# A nanobody against bacterial ribosomal protein bL21

The starting design is a 122-residue nanobody modelled against the strands and adjoining loops of its target, the bacterial large ribosomal subunit protein bL21.

Target: MYAVIKTGGKQYRVIAGQKLKIEQIAADIGQQITLNEVLAVGSGEGLVVGTPLVSGASVVAKVVSQGRHDKVRIFKMRRRKHYQKRQGHRQNYTEIQVETVNA

Starting design: DVQLVESGGGLVQPGGSLRLSCAASGFTFSIDFQGWFRQAPGKEREFIGAIDLELGITFYAVSVKGRFTISRDNSKNTLYLQMNSLRPEDTAVYYCAAIVFDAEGHGLKAYWGQGTLVTVSS

Predicted structure:
């Protein structure tokens, strides 16, 4: 079961059983959450695309961790132009494991 | 300027086969899905099948599963629909679509071709 969800202003392609990092949400590690903003649902029987949301669809997931994205590596070119501190760009994330895609 | 051009439609006998093409051009951004829809006279536009361009996963409507196959030629930026075991009820104008998911919260935007007619008749 495949879905496209929207959370935190971003879209994510998810498959049941998958782990992925999403825009941070307020939830405890181990908590089960339900993501109700589903833009599309797909299976071996078809694709339902929302207008804008697929009515009655949801994704149930478990929070695996909370954290921050790693820095982007742009060092080592020390030198030419001032290598500026690009490593400062971090965003918080919630890692989830998708349990069920409900259509 | 974005453009989708369908081709390959025509008249075919029941049980026959036909291959539709959809050439995409002018897209300066990533497309999330490409797919096929059809519309018979007096009916609503019906989903036929689609492919998730990032993951390569294909989806088919129940009415065509096992008979139609979606494929893509990345070098030509062209989507194909192979239609086998055609029936009179497959007669319709077939449209290619490109679907782009928007971070702004509206969900998605679809771009459509002008369609190619497929007639299945004895």
């Amino acid at each position: 079961m495949y879905a496209v969800i929207k959370t935190g202003g971003k879209q994510y392609r998810v498959i049941a059983g998958q782990k992925l990092k999403i825009e941070q949400i307020a939830a405890d590690i181990g908590q089960q959450i339900t993501l109700n903003e589903v833009l599309a649902v797909g299976s071996g029987e078809g694709l339902v695309v929302g207008t804008p949301l697929v009515s009655g669809a949801s994704v149930v997931a478990k929070v695996v961790s909370q954290g921050r994205h790693d820095k982007v590596r742009i060092f080592k070119m020390r030198r030419r132009k001032h290598y500026q501190k690009r490593q400062g760009h971090r965003q918080n994330y919630t890692e989830i494991q998708v349990e069920t895609v409900n259509a | 300027d974005v453009q989708l051009v369908e081709s390959g439609g025509g008249l075919v006998q029941p049980g026959g086969s036909l291959r539709l093409s959809c050439a995409a051009s002018g897209f300066t951004f990533s497309i999330d899905f490409q797919g096929w829809f059809r519309q018979a006279p007096g009916k609503e536009r019906e989903f036929i099948g689609a492919i998730d361009l990032e993951l390569g996963i294909t989806f088919y409507a129940v009415s065509v599963k096992g008979r139609f196959t979606i494929s893509r030629d990345n070098s030509k930026n062209t989507l194909y629909l192979q239609m086998n075991s055609l029936r009179p009820e497959d007669t319709a104008v077939y449209y290619c679509a490109a679907i782009v998911f928007d971070a702004e919260g509206h969900g998605l935007k679809a771009y459509w071709g002008q369609g190619t007619l497929v007639t299945v008749s004895s």

Numbering is sequential along each chain, not an antibody scheme, and residues are the binder's unless called the target's. Asp32 in CDR1 and Asp52 and Glu54 in CDR2 form salt bridges with target Arg13. Phe33 and Phe59 rest against target Tyr2 and Leu47. In CDR3, Phe101 meets target Val4, Gln11 and Leu39, and Leu108 meets target Val49.

All structures and outcomes here are computed, not measured. Each mutant is made from and compared with the template, the best design so far.

1. Before Phe59Tyr+His106Trp goes on the order sheet, is it predicted to hurt binding? Yes, binding suffers. Phe59 lies against target Tyr2, Gly42, Ser43, Gly46 and Leu47, while His106 in CDR3 only grazes target Lys6 and Pro52. The mutant cannot be placed reliably. Either the added hydroxyl or the larger ring system may fit poorly.

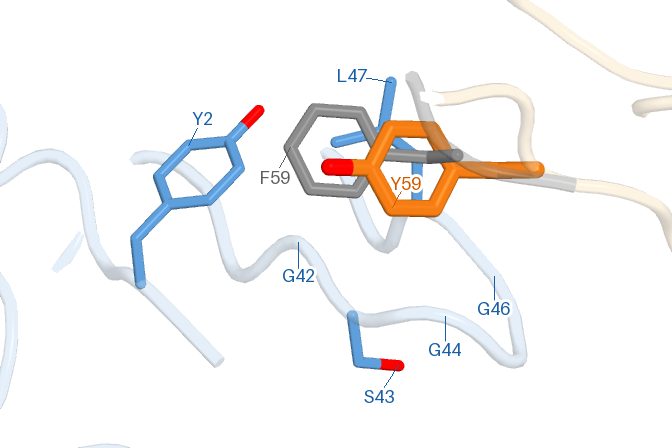
Phe59Tyr near target Tyr2, Gly46 and Leu47, with the old side chain gray, the new one orange and target residues blue. In every panel, a dashed line is a polar contact in that particular model; a bond that most other predictions lack is treated as absent in the text.

2. True or false: Phe101Leu is predicted to outperform the template. True, and it becomes the template. Leucine keeps target Val4 and Leu39 and trades Gln11 for Ala40, suggesting that a compact aliphatic group suits this nonpolar patch. Neighbors adjust too: Asp102 gains a salt bridge to target Lys6 as Gly105 loses its hydrogen bond there, and Asp32 gains a hydrogen bond to target Gln11.

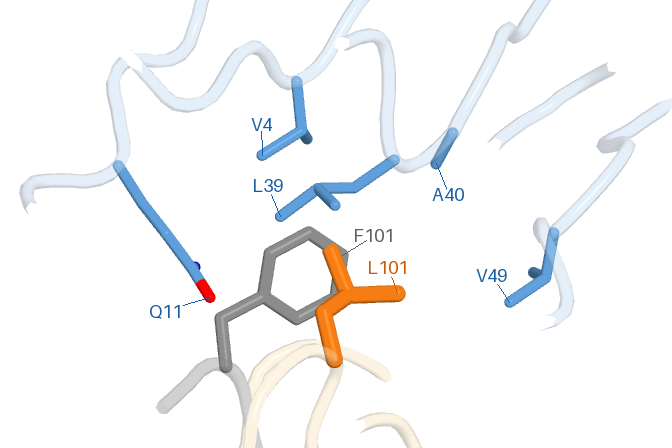
Phe101Leu beside target Val4, Gln11, Leu39 and Ala40.

3. Is Leu55Asn expected to be affinity-enhancing, affinity-reducing or neutral? Strongly affinity-reducing. Leu55 in CDR2 leans on target Tyr2 and Arg13, and the mutant has no dependable binding arrangement. A polar amide probably covers the tyrosine ring and arginine's hydrocarbon stem less well.

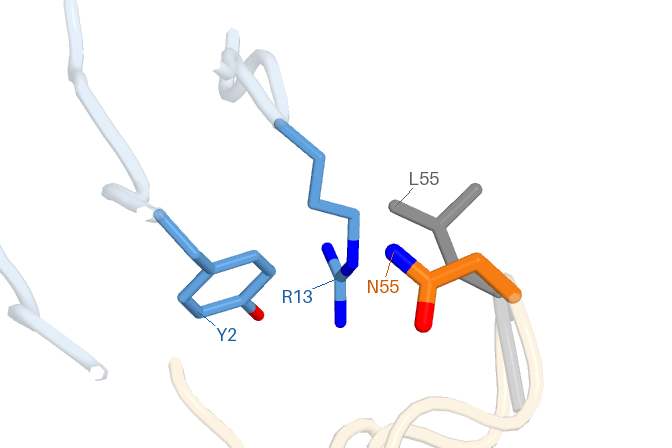
Leu55Asn laid onto the template's pose, near target Tyr2 and Arg13.

4. Is Ala103Ile+Leu108Pro predicted to bind worse than the template? No, it is better, and both CDR3 replacements carry forward. Position 103 has no lasting target contact before or after. Position 108 shifts from target Val49 to Pro52, and Ile99 takes up target Val49, though the hydrogen bonds from Asp32 to target Gln11 and Lys65 to target Gly44 disappear. Proline may favor a useful loop shape, but neither replacement can be credited alone.

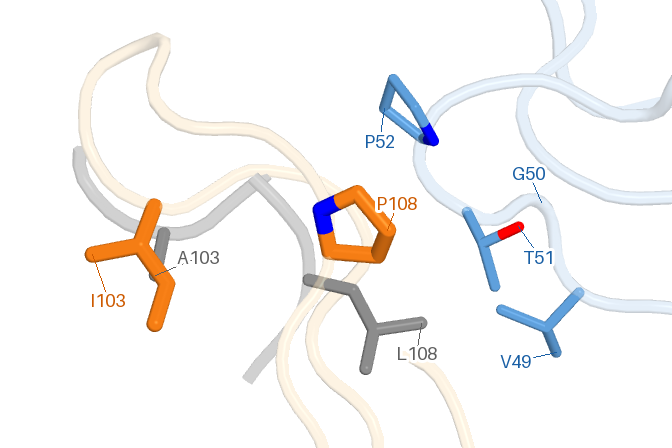
Ala103Ile+Leu108Pro with target Val49 through Pro52.

5. Does Ala110Tyr compromise modelled binding? No, it is a large improvement and joins the template. Alanine at this CDR3 position makes no steady contact, whereas tyrosine reaches target Val49, plausibly burying more nonpolar surface. Tyr60 also gains a backbone hydrogen bond with target Gly46, Val62 meets target Glu45, and Phe33 regains target Tyr2 as Leu55 leaves it.

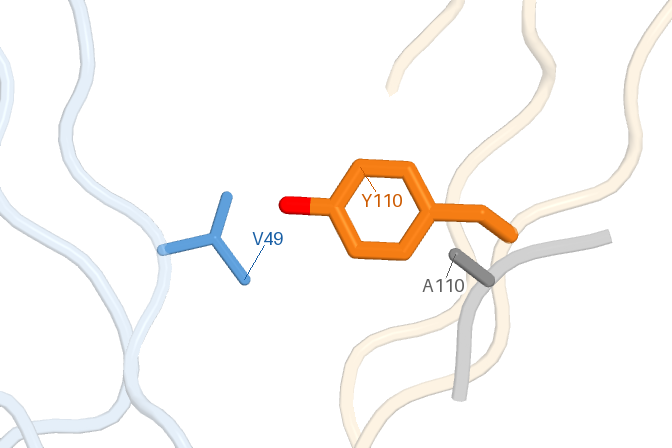
Ala110Tyr beside target Val49.

6. Suppose someone swaps in Leu101Lys. Is that a predicted upgrade? No, a steep downgrade. Leu101 now sits against target Val4, Leu39, Ala40 and Val49, and with lysine no convincing complex emerges. Burying a charge among these hydrocarbons is probably costly.

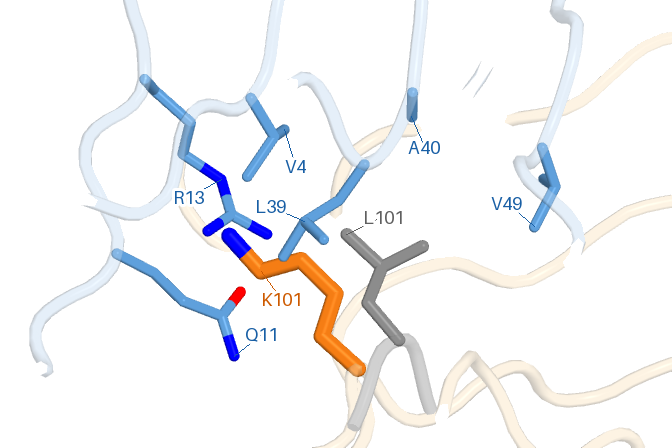
Leu101Lys laid onto the template's pose, near target Val4, Leu39, Ala40 and Val49.

7. Before ordering Phe33Leu, should we expect it to hurt binding? Yes, binding suffers. Phenylalanine spans target Tyr2, Ala40 and Leu47, of which leucine retains only Leu47. The backbone bond from Tyr60 to target Gly46 also goes. This spot seems to need the ring's reach as well as its hydrophobicity.

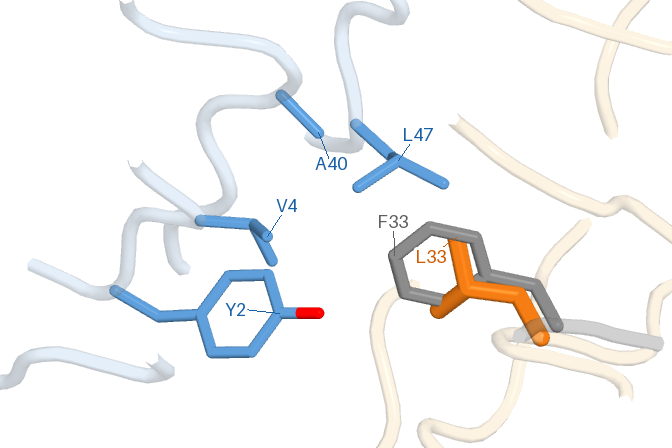
Phe33Leu among target Tyr2, Val4, Ala40 and Leu47.

8. True or false: Asp32Gly would beat the template in computed binding. False, it would underperform. The salt bridge to target Arg13 gives way to a backbone hydrogen bond, and Leu101 slips off target Ala40 and Val49. Losing a polar side chain or making CDR1 more flexible could explain the decline.

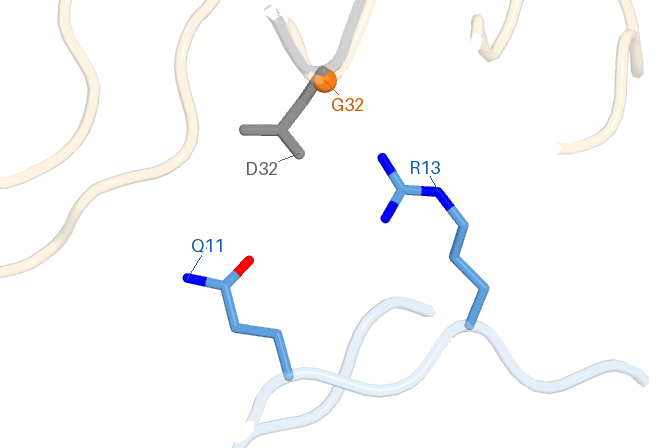
Asp32Gly near target Gln11 and Arg13.

9. How would you classify the predicted effect of Asp102Gln+Pro108Leu on affinity? Strongly reducing. Asp102 pairs with target Lys6, and Pro108 now touches target Val49 and Pro52. The mutant's placement is too uncertain to read. Glutamine removes the charge and leucine frees the backbone, so either could contribute.

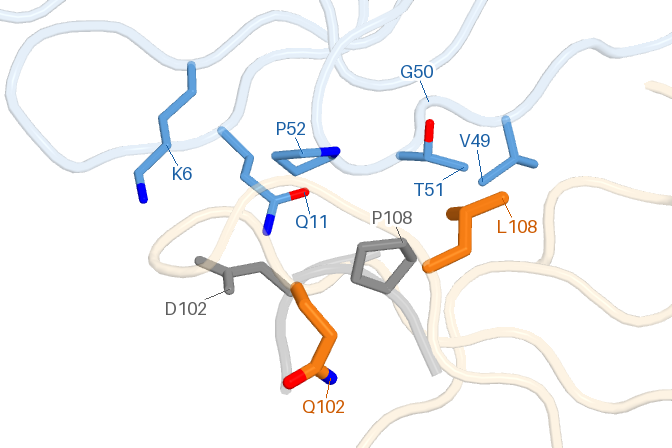
Asp102Gln+Pro108Leu laid onto the template's pose, near target Lys6, Val49 and Pro52.

10. Is Asp52Thr+Phe59Ser a worse binder in the prediction? Yes, far worse. Asp52 hydrogen-bonds to target Tyr2 and pairs with target Arg13, while Phe59 covers target Tyr2, Gly42, Gly46 and Leu47. No trustworthy arrangement remains. A charge and an aromatic face vanish together, so their costs cannot be separated.

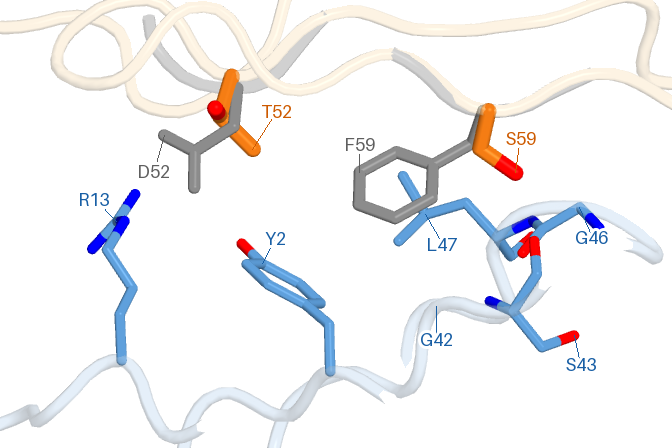
Asp52Thr+Phe59Ser laid onto the template's pose, near target Tyr2, Arg13 and Leu47.

11. Does Asp52Tyr compromise predicted binding? Yes, severely. The carboxylate linking target Tyr2 and Arg13 is gone, and the mutant cannot be positioned with confidence. Position 52 therefore matters on its own, presumably through charge, small size or both.

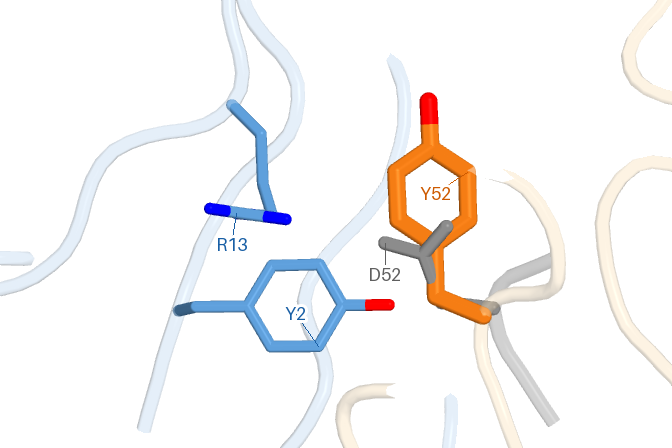
Asp52Tyr beside target Tyr2 and Arg13.

12. Would swapping in Leu101Trp upgrade modelled binding? No, it is a large downgrade. Tryptophan retains leucine's partners and adds target Gln11, but the framework lets go: Tyr60 loses target Gly46, Val62 loses target Glu45, and Lys65 loses the bond to target Gly44 that this template has recovered. The bulky ring may lever the nanobody away from that loop.

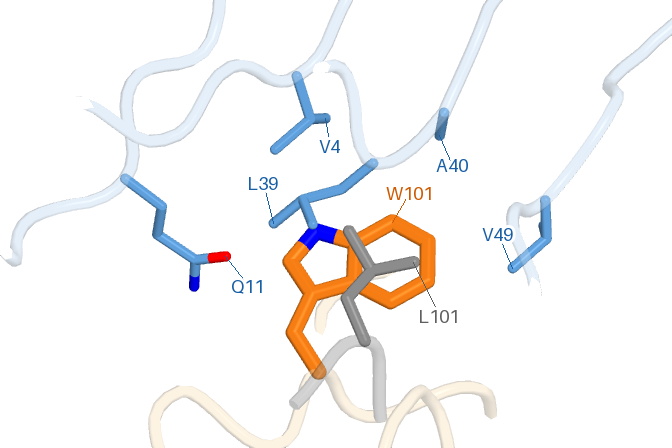
Leu101Trp among target Val4, Gln11, Leu39, Ala40 and Val49.

13. If Leu101Gln+Tyr110Phe goes on the order sheet, is binding expected to suffer? Yes, badly. Leu101 occupies the target's nonpolar patch and Tyr110 touches target Val49, but the mutant yields no reliable complex. Given the lysine result, polar glutamine is the likelier cause, although the lost tyrosine hydroxyl is not tested separately.

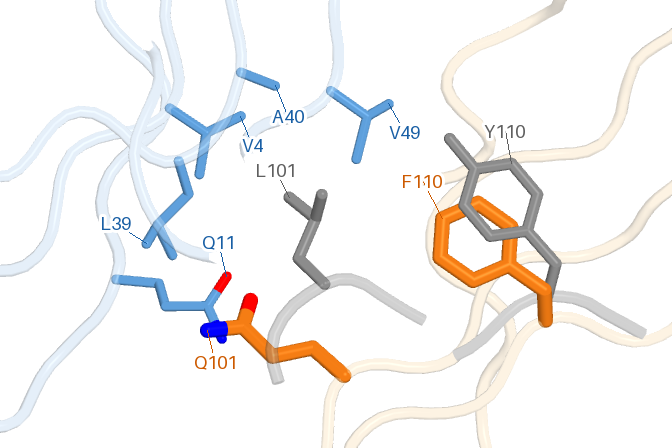
Leu101Gln+Tyr110Phe laid onto the template's pose, near target Val4, Leu39 and Val49.

14. True or false: Pro108Ala is predicted to outperform the template. False, the two roughly tie, and proline stays. Proline rests on target Val49 and Pro52, whereas alanine merely brushes target Val49 and Gly50. Neither proline's contacts nor its rigidity appears essential here.

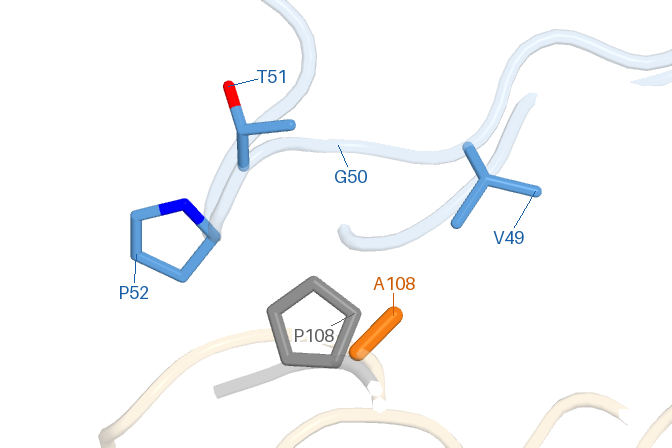
Pro108Ala beside target Val49 through Pro52.

15. Is Asp32Asn+Gly107Ser enhancing, reducing or neutral for computed affinity? Neutral, so the template stands. Position 32 exchanges its salt bridge with target Arg13 for a hydrogen bond to target Gln11. Position 107 in CDR3 only skims the target loop around Pro52 in either form. Unless serine compensates, a neutral polar group seems adequate at position 32.

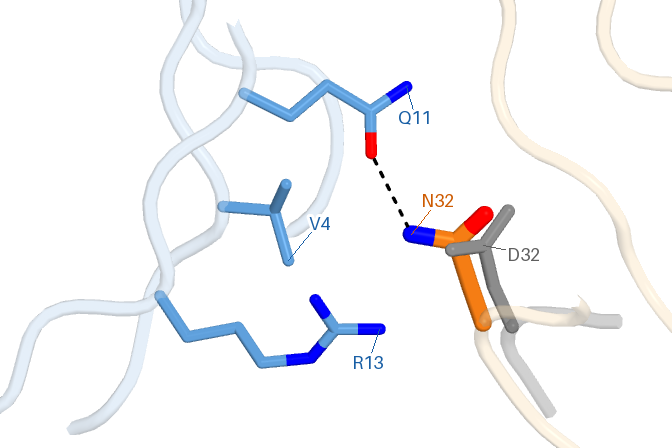
Asp32Asn near target Val4, Gln11 and Arg13.

16. Is Tyr110Ile expected to bind worse than the template? Yes, it is worse. Tyrosine touches target Val49, while isoleucine, like the original alanine, makes no persistent contact. Both probably lack the necessary reach.

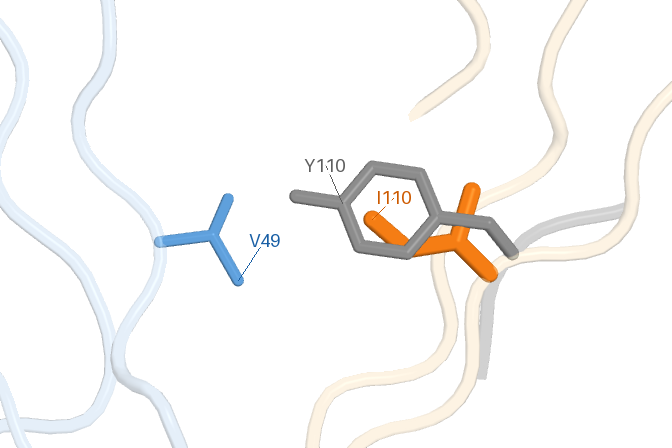
Tyr110Ile near target Val49.

17. Does His106Asp compromise modelled binding? No, it about matches the template, which is retained. Neither side chain engages the target steadily, which may be why the new charge is tolerated.

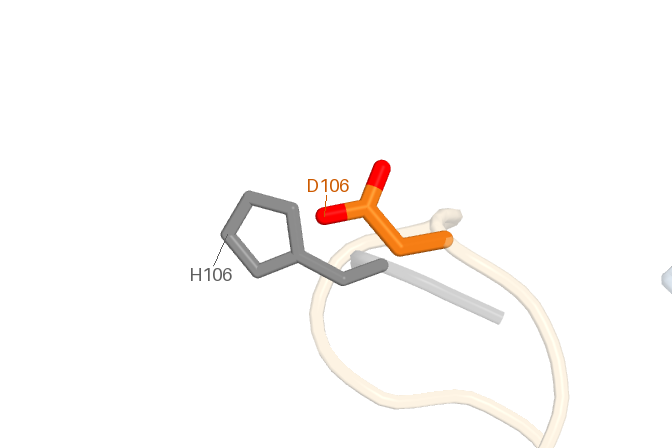
His106Asp, with no target residue close enough to draw.

18. Suppose Val100Ile is swapped in. Does predicted binding improve? No, it is more of a wash, and valine stays. Neither residue at this CDR3 position holds a target contact, so the extra carbon apparently adds nothing to the interface.

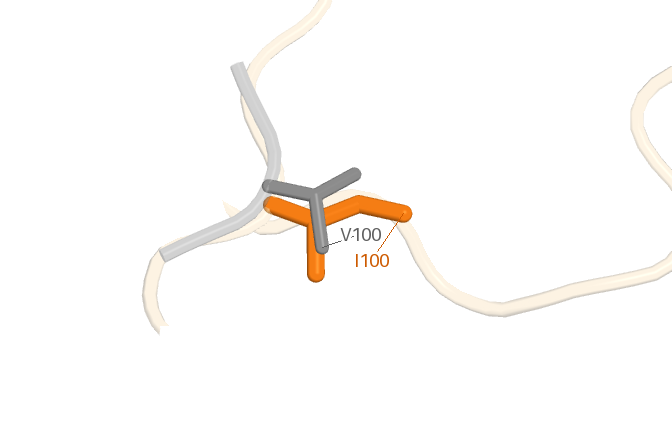
Val100Ile, with no target residue near enough to show.

19. Before Asp52Gln+Glu54Trp is ordered, is it predicted to hurt binding? Yes, greatly. Gln52 still touches target Tyr2 and Trp54 lies against target Arg13, but the salt bridges from these positions and the hydrogen bond to target Tyr2 are lost. Packing seems a poor substitute for that polar network, though the blame cannot be divided between the replacements.

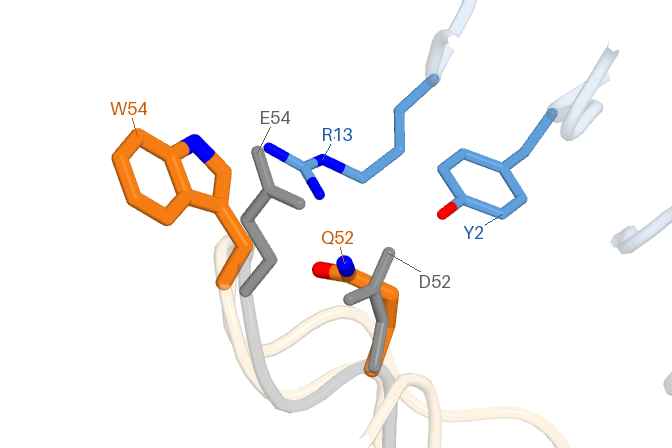
Asp52Gln+Glu54Trp beside target Tyr2 and Arg13.

The best design overall is mutant 5, which carries Phe101Leu+Ala103Ile+Leu108Pro+Ala110Tyr. It is predicted to bind far better than the start, with a confidently modelled interface.

Final design: DVQLVESGGGLVQPGGSLRLSCAASGFTFSIDFQGWFRQAPGKEREFIGAIDLELGITFYAVSVKGRFTISRDNSKNTLYLQMNSLRPEDTAVYYCAAIVLDIEGHGPKYYWGQGTLVTVSS

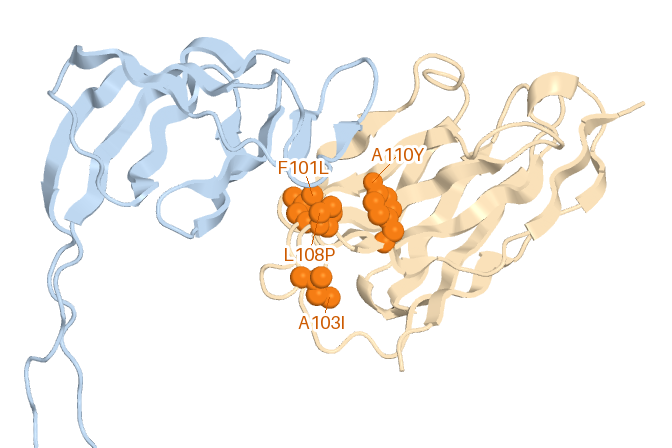
The final complex, with the target pale blue, the binder pale orange and side chains that differ from the start as orange spheres.

Around target Tyr2 and Arg13, the predictions favor a small acid at binder position 52 and nonpolar leucine at 55. Position 32 appears to accept aspartate or asparagine, but fares worse with glycine. Glu54 and Asp102 complement target Arg13 and Lys6 respectively, and Phe59 covers target Tyr2 and Leu47, although each is only tested alongside another replacement.

On the target's nonpolar strands, the predictions favor matching size to site: phenylalanine at binder position 33, medium-sized leucine at 101, and tyrosine at 110 to reach target Val49, with the framework still seated against target Gly44 to Gly46. Binder positions 100, 106, 107 and 108 tolerate at least some change. The predictions argue against charge, polarity or extra bulk at 101, shorter side chains at 33 and 110, a polar group at 55, and stripping the acids from CDR2.